Shaping a nanobody against a sigma-70 region 2 domain

How does a binder cover a surface where oily and charged side chains lie side by side? The target, an RNA polymerase sigma-70 region 2 domain-containing protein from Bacillota, offers a mostly helical site that mixes tyrosine, leucine and methionine with acidic and basic residues. A nanobody has to bury the nonpolar parts without leaving charges cut off from both water and a partner.

Target sequence: MFDSLLDKARAGDKASKEEIINRLQPLIISSIRRYYNKPKEYEDLIQDGNLIILECIEDYEPSKGVHFLGYVKTMLRYLYLDKHKTKIHHSLNEVVGDGEVE

Starting nanobody: QVQLVETGGGLVQPGGSLRLSCTASGFTFSLHPMNWVRQAPGKGLEWLSVIGLSNSDTSYADSVKGRFTISRDNAKNTLYLQMNSLQPDDTAVYFCARLAAVYGDPSDLIYDHWGQGTQVTVSS

All structures and outcomes here are computed predictions, and no binding has been measured. Residues are numbered sequentially along each chain, not by an antibody convention. Each design is made from, and compared with, the best one so far, called the reference. CDR1, CDR2 and CDR3 are the nanobody's binding loops.

Does P33Y compromise predicted binding?

Result: Yes, severely. In the reference, Pro33 of CDR1 rests against target Met75 and Tyr78. With tyrosine there, the nanobody cannot be placed reliably on the target. A plausible reading is that the compact proline fits a space too small for an aromatic ring.

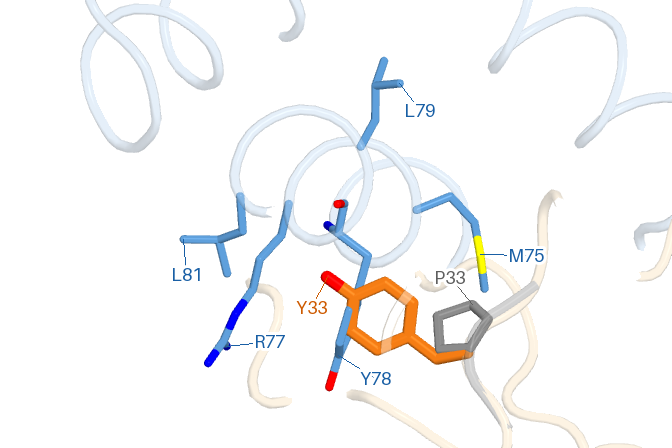
P33Y is overlaid on the reference pose near target Met75 and Tyr78, with the old side chain gray, the new one orange and target residues blue. Dashes in these pictures mark polar contacts in a single prediction; the text counts only contacts that most of the models share.

Compared with the reference, does A101G improve modelled binding?

Result: No, modelled binding declines sharply. Ala101 in CDR3 touches target Val66, while the glycine design has no dependable binding geometry. Removing the methyl group may both cost a nonpolar contact and loosen the loop.

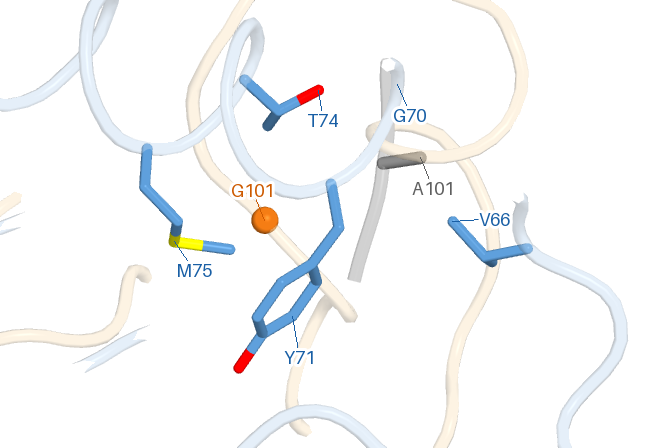
A101G is overlaid on the reference pose near target Val66, Gly70 and Tyr71.

Might the A101H design be expected to bind more poorly?

Result: Yes, much poorer binding is expected. No trustworthy pose emerges to show what replaces the alanine's contact with target Val66. Since both glycine and histidine fare badly, this CDR3 position seems to need a side chain, but a small one.

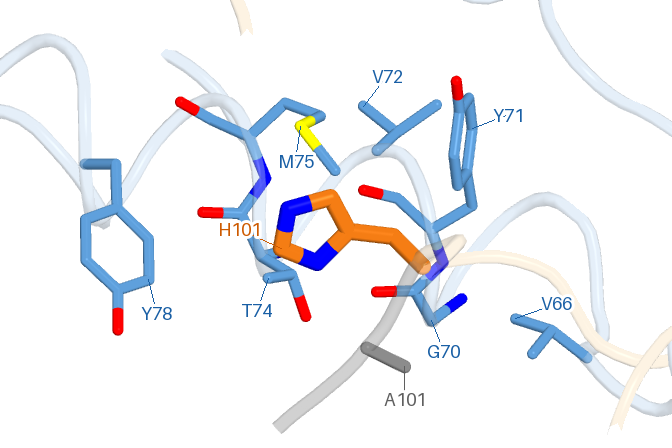
A101H is overlaid on the reference pose near target Val66, Tyr71 and Thr74.

Does V50W + A100F favour or disfavour binding?

Result: The pair strongly disfavours predicted binding. In the reference, Val50 of CDR2 grazes target Tyr78, and Ala100 of CDR3 lies against target Tyr71. With both enlarged, the placement of the nanobody becomes uncertain. Crowding is a reasonable guess, but this design cannot assign it to either mutation.

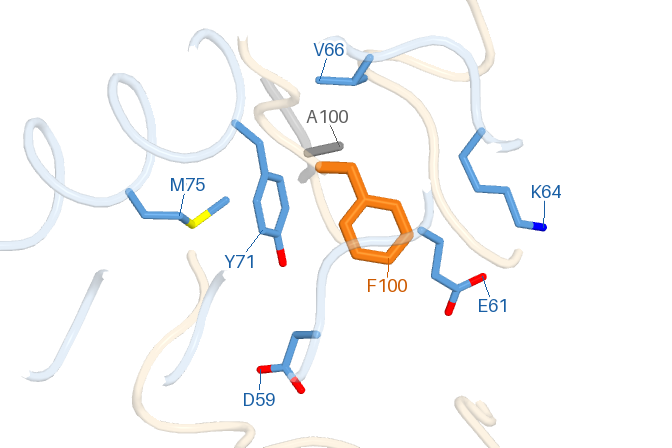
A100F is overlaid on the reference pose near target Glu61, Val66 and Tyr71.

Which way does predicted affinity move with P33Q?

Result: Steeply downward. The proline's fit against target Met75 and Tyr78 gives way to an unsettled complex. Glutamine is slimmer than tyrosine and also fares badly, so proline's backbone constraint and nonpolar ring may matter to CDR1 along with its size.

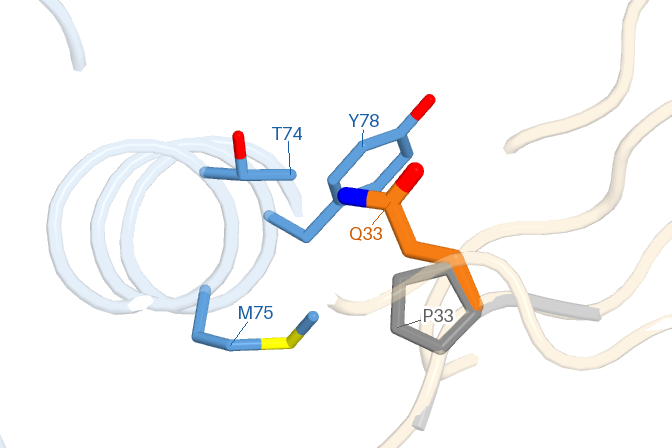
P33Q is overlaid on the reference pose near target Thr74, Met75 and Tyr78.

Is D112T predicted to be better, worse or a tie?

Result: Worse, by a wide margin. Asp112 in CDR3 lies against target Lys64 and makes a backbone hydrogen bond to it, whereas the threonine design yields no reliable pose. Threonine keeps the same backbone atoms, so the cause may be its branching, which can reshape a loop, or the loss of negative charge near the lysine.

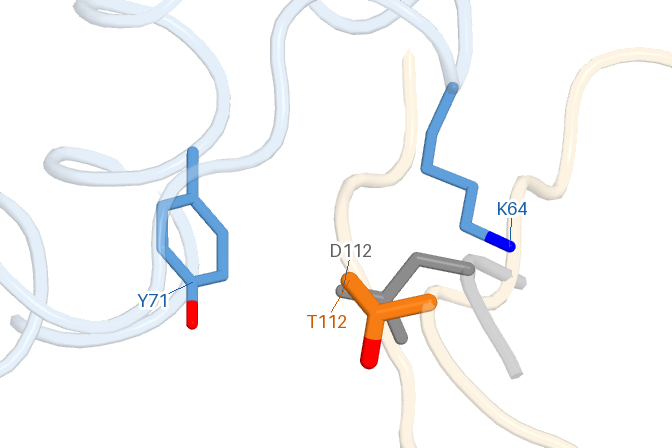
D112T is shown with target Lys64 and Tyr71.

Does S56L compromise predicted binding?

Result: It does not; predicted binding strengthens. Ser56 in CDR2 contacts target Lys85 and His89, and leucine keeps the same partners. Its larger nonpolar side chain probably covers more of the lysine's hydrocarbon stem and the histidine ring. The S56L design replaces the starting nanobody as the reference.

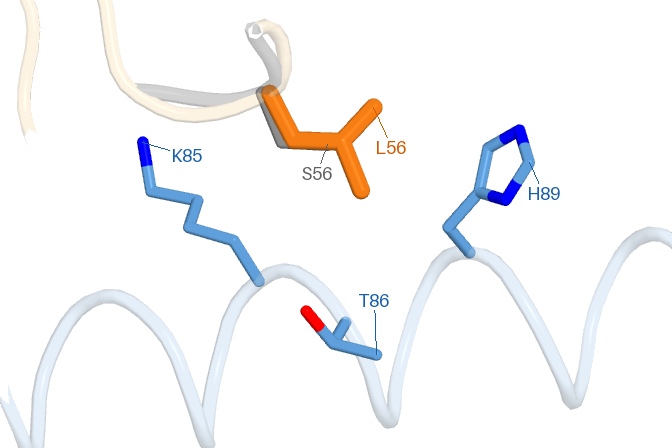
S56L is shown with target Lys85, Thr86 and His89.

Against this new reference, does S54H improve modelled binding?

Result: No, it falls a long way in the model. Ser54 in CDR2 hydrogen bonds to target Asp82 through both its backbone and its side chain. The histidine design finds no convincing placement, perhaps because a bulky ring cannot reproduce the short reach of the hydroxyl.

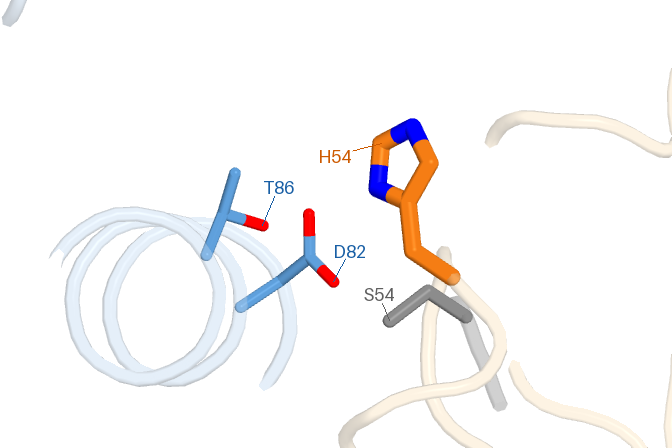
S54H is shown with target Asp82 and Thr86.

Might R98Y be expected to weaken binding?

Result: Yes, far weaker binding is expected. Arg98 in CDR3 only brushes target Asp59, Glu61 and Tyr71, yet tyrosine leaves the pose in doubt. Such light contacts do not explain so large a loss. The positive charge may complement the nearby acids, or the arginine may support its own loop.

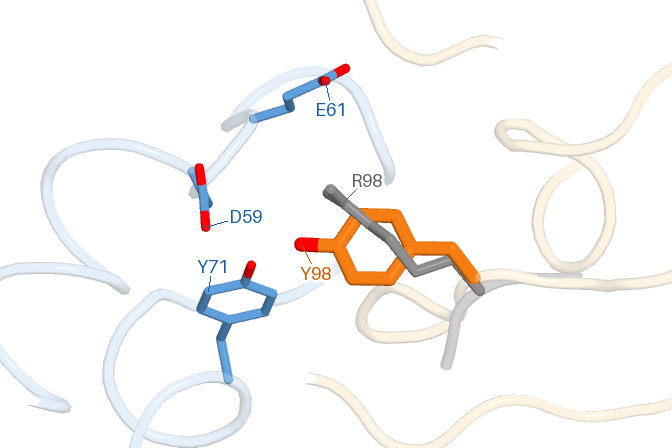
R98Y is overlaid on the reference pose near target Asp59, Glu61 and Tyr71.

Is binding favoured or disfavoured by G52S?

Result: It is disfavoured in the prediction. Gly52 in CDR2 scarcely reaches target Tyr78. Serine hydrogen bonds to that residue's backbone and contacts both it and target Asp82. Nearby, binder Leu56 gains contact with target Thr86, but binder Leu53 loses target Tyr78. The added contacts may come at the price of disturbing the loop, and glycine stays.

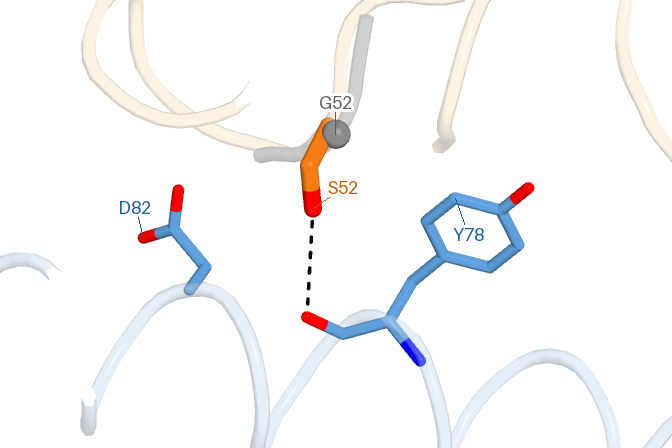
G52S is shown with target Tyr78 and Asp82.

In which direction does D57V move the computed affinity?

Result: Upward. Asp57 in CDR2 forms a salt bridge with target Lys85 in the starting design, but in the current reference it only skims target Tyr78, Leu81 and Lys85. Valine settles against all of these and target Asp82, while binder Leu56 gains target Thr86. A nonpolar group likely suits this patch better than a carboxylate close to another acid. D57V joins S56L in the reference.

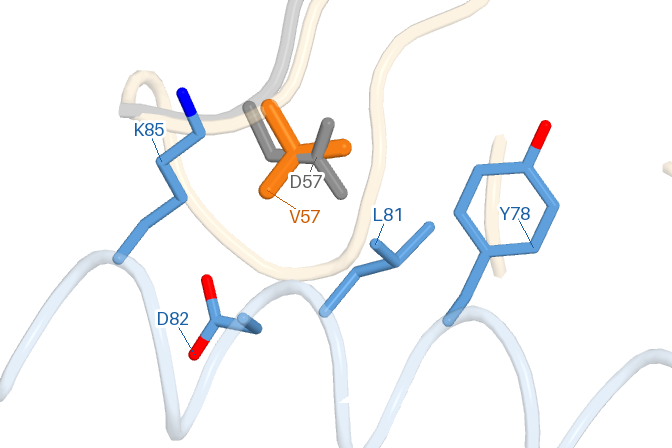
D57V is shown with target Tyr78, Leu81, Asp82 and Lys85.

Which tag fits the prediction for T28K + L53H: better, worse or tie?

Result: Tie. In CDR1, Lys28 replaces threonine's hydrogen bond to target Glu55 with packing and a salt bridge. In CDR2, His53 touches target Leu79 and Asp82 just as leucine does. Binder Asp112 also comes near the like charge of target Glu61. The mutations may each be neutral or may cancel, and neither is kept.

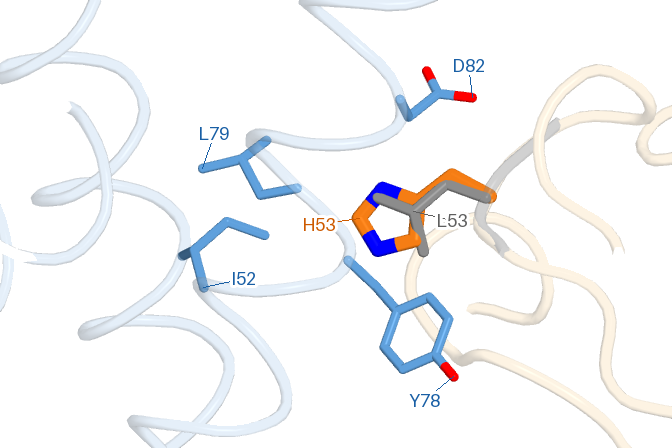
L53H is shown with target Tyr78, Leu79 and Asp82.

Is predicted binding compromised by A101P?

Result: Yes, heavily. Proline keeps the alanine's contact with target Val66 and adds target Gly70 and Tyr71. Binder His32 gains target Met75, and binder Arg98 forms a salt bridge with target Asp59. However, binder Thr28 loses its hydrogen bond to target Glu55, and binder Leu56 and Ala100 lose target His89 and Tyr71, respectively. Changes in all three loops suggest that a rigid proline in CDR3 shifts the seating of the whole nanobody.

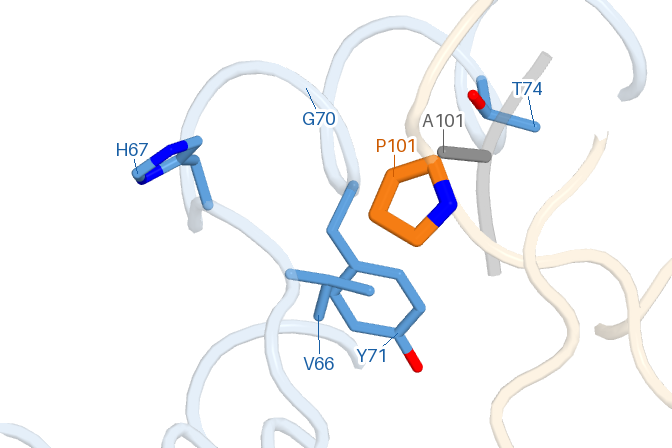
A101P is shown with target Val66, Gly70 and Tyr71.

Relative to the reference, does H32R + L109A improve modelled binding?

Result: Yes, modelled binding improves. His32 in CDR1 touches and hydrogen bonds to target Asp59, whereas arginine hydrogen bonds to target Tyr71 and lies against that ring and target Met75. CDR3 position 109 has no lasting target contact as either leucine or alanine. Elsewhere, target Arg77 gains packing from binder Val102 and a backbone hydrogen bond from binder Gly104, although binder Asp112 nears the like charge of target Glu61. The arginine's reach, a resettled CDR3 or both could be responsible. The two mutations enter the reference together.

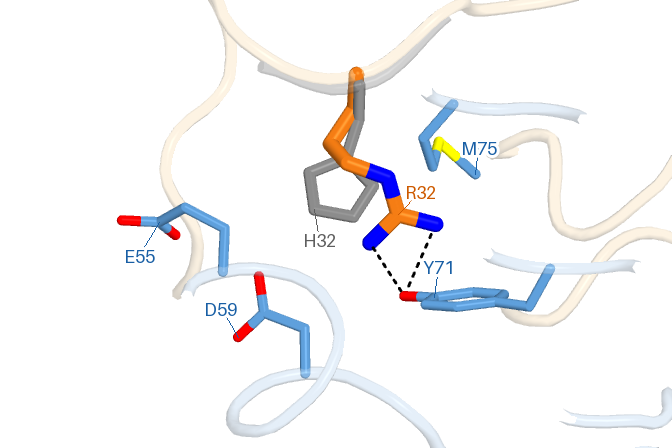
H32R is shown with target Asp59, Tyr71 and Met75.

Might A100F on its own be expected to give poorer binding?

Result: No, predicted binding is similar. Ala100 in CDR3 contacts target Tyr71, and phenylalanine extends this to target Tyr60, Glu61, Lys64 and Val66. Binder Asp112 now presses against target Glu61, which may offset the extra packing. Alanine stays. The tie casts suspicion on V50W in the earlier pair, though the reference has changed since then.

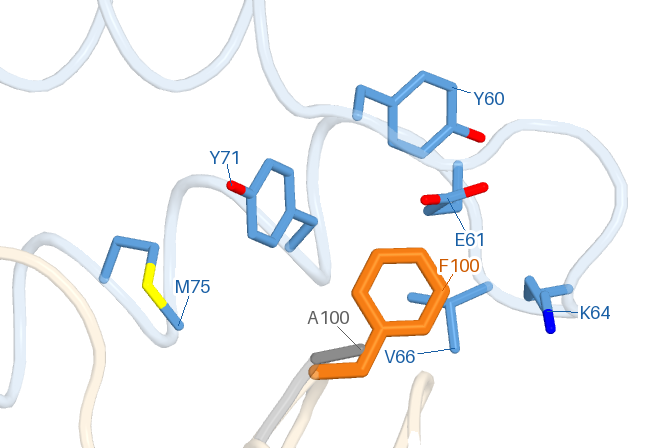
A100F is shown with target Tyr60, Glu61, Lys64, Val66 and Tyr71.

Does A100Y favour or disfavour binding?

Result: It disfavours predicted binding. Tyrosine reaches the same target residues as phenylalanine and adds a hydrogen bond to the backbone of target Glu61, while binder Val102 loses its contact with target Arg77. Since the ring alone is tolerated, the hydroxyl is the likely cost, perhaps because accommodating it displaces CDR3.

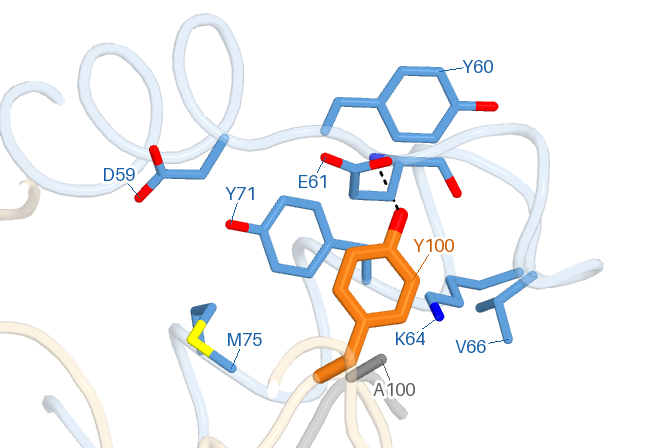
A100Y is shown with target Tyr60, Glu61, Lys64, Val66 and Tyr71.

Where does predicted affinity go with S54Y + V102H?

Result: Downward. Tyr54 in CDR2 touches target Asp82 but lacks serine's hydrogen bonds to it, though binder Leu53 picks up a backbone hydrogen bond there. In CDR3, His102 retains valine's backbone hydrogen bond to target Thr74 and its contact with target Arg77, but trades packing on Thr74 for packing and a hydrogen bond with target Tyr78. Blaming the lost serine would agree with S54H, but the two effects are not separated. Neither mutation is kept.

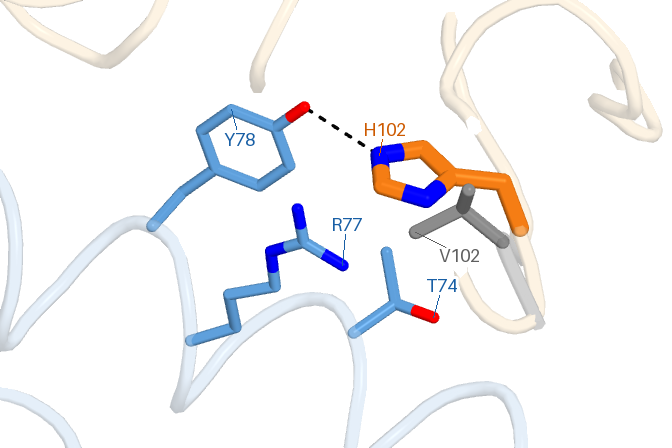
V102H is shown with target Thr74, Arg77 and Tyr78.

The best design overall carries H32R + S56L + D57V + L109A. It is predicted to bind far better than the starting nanobody, and its interface is modelled with confidence.

Final nanobody: QVQLVETGGGLVQPGGSLRLSCTASGFTFSLRPMNWVRQAPGKGLEWLSVIGLSNLVTSYADSVKGRFTISRDNAKNTLYLQMNSLQPDDTAVYFCARLAAVYGDPSDAIYDHWGQGTQVTVSS

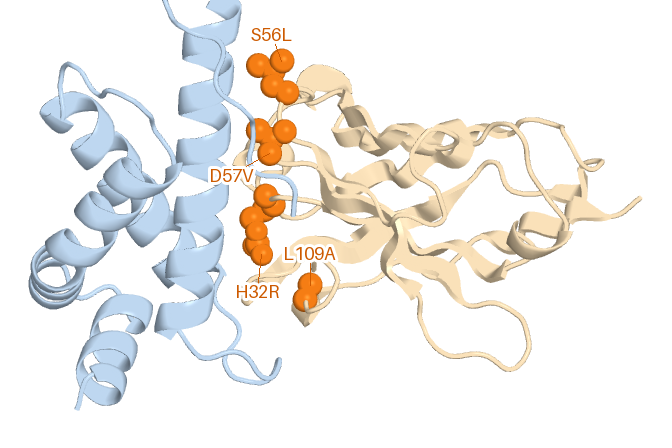
The final complex is shown with the target pale blue, the nanobody pale orange and the side chains that differ from the start as orange spheres.

What does this target want from a binder? The predictions favour nonpolar side chains along its helical face: binder Pro33 against target Met75 and Tyr78, binder Val50 and Leu99 around that same tyrosine, and binder Leu56 and Val57 over the stretch from target Tyr78 to His89. They also favour alanine at binder position 101, beside target Val66, over glycine, histidine or proline.

The favoured polar contacts run from binder Ser54 to target Asp82, and from the backbones of binder Val102, Gly104 and Asp112 to target Thr74, Arg77 and Lys64, respectively. Binder Arg98, which ends up in a salt bridge with target Glu61, is preferred to tyrosine. Binder Arg32, against target Tyr71, is favoured in combination with Ala109.

The predictions argue against enlarging binder positions 33, 52, 54 and 101, or exchanging Asp112 for threonine. Position 100 accepts phenylalanine without benefit and does worse with tyrosine. Extra contacts alone are a poor guide here, because several designs that gain them give up others elsewhere and are predicted to bind more weakly.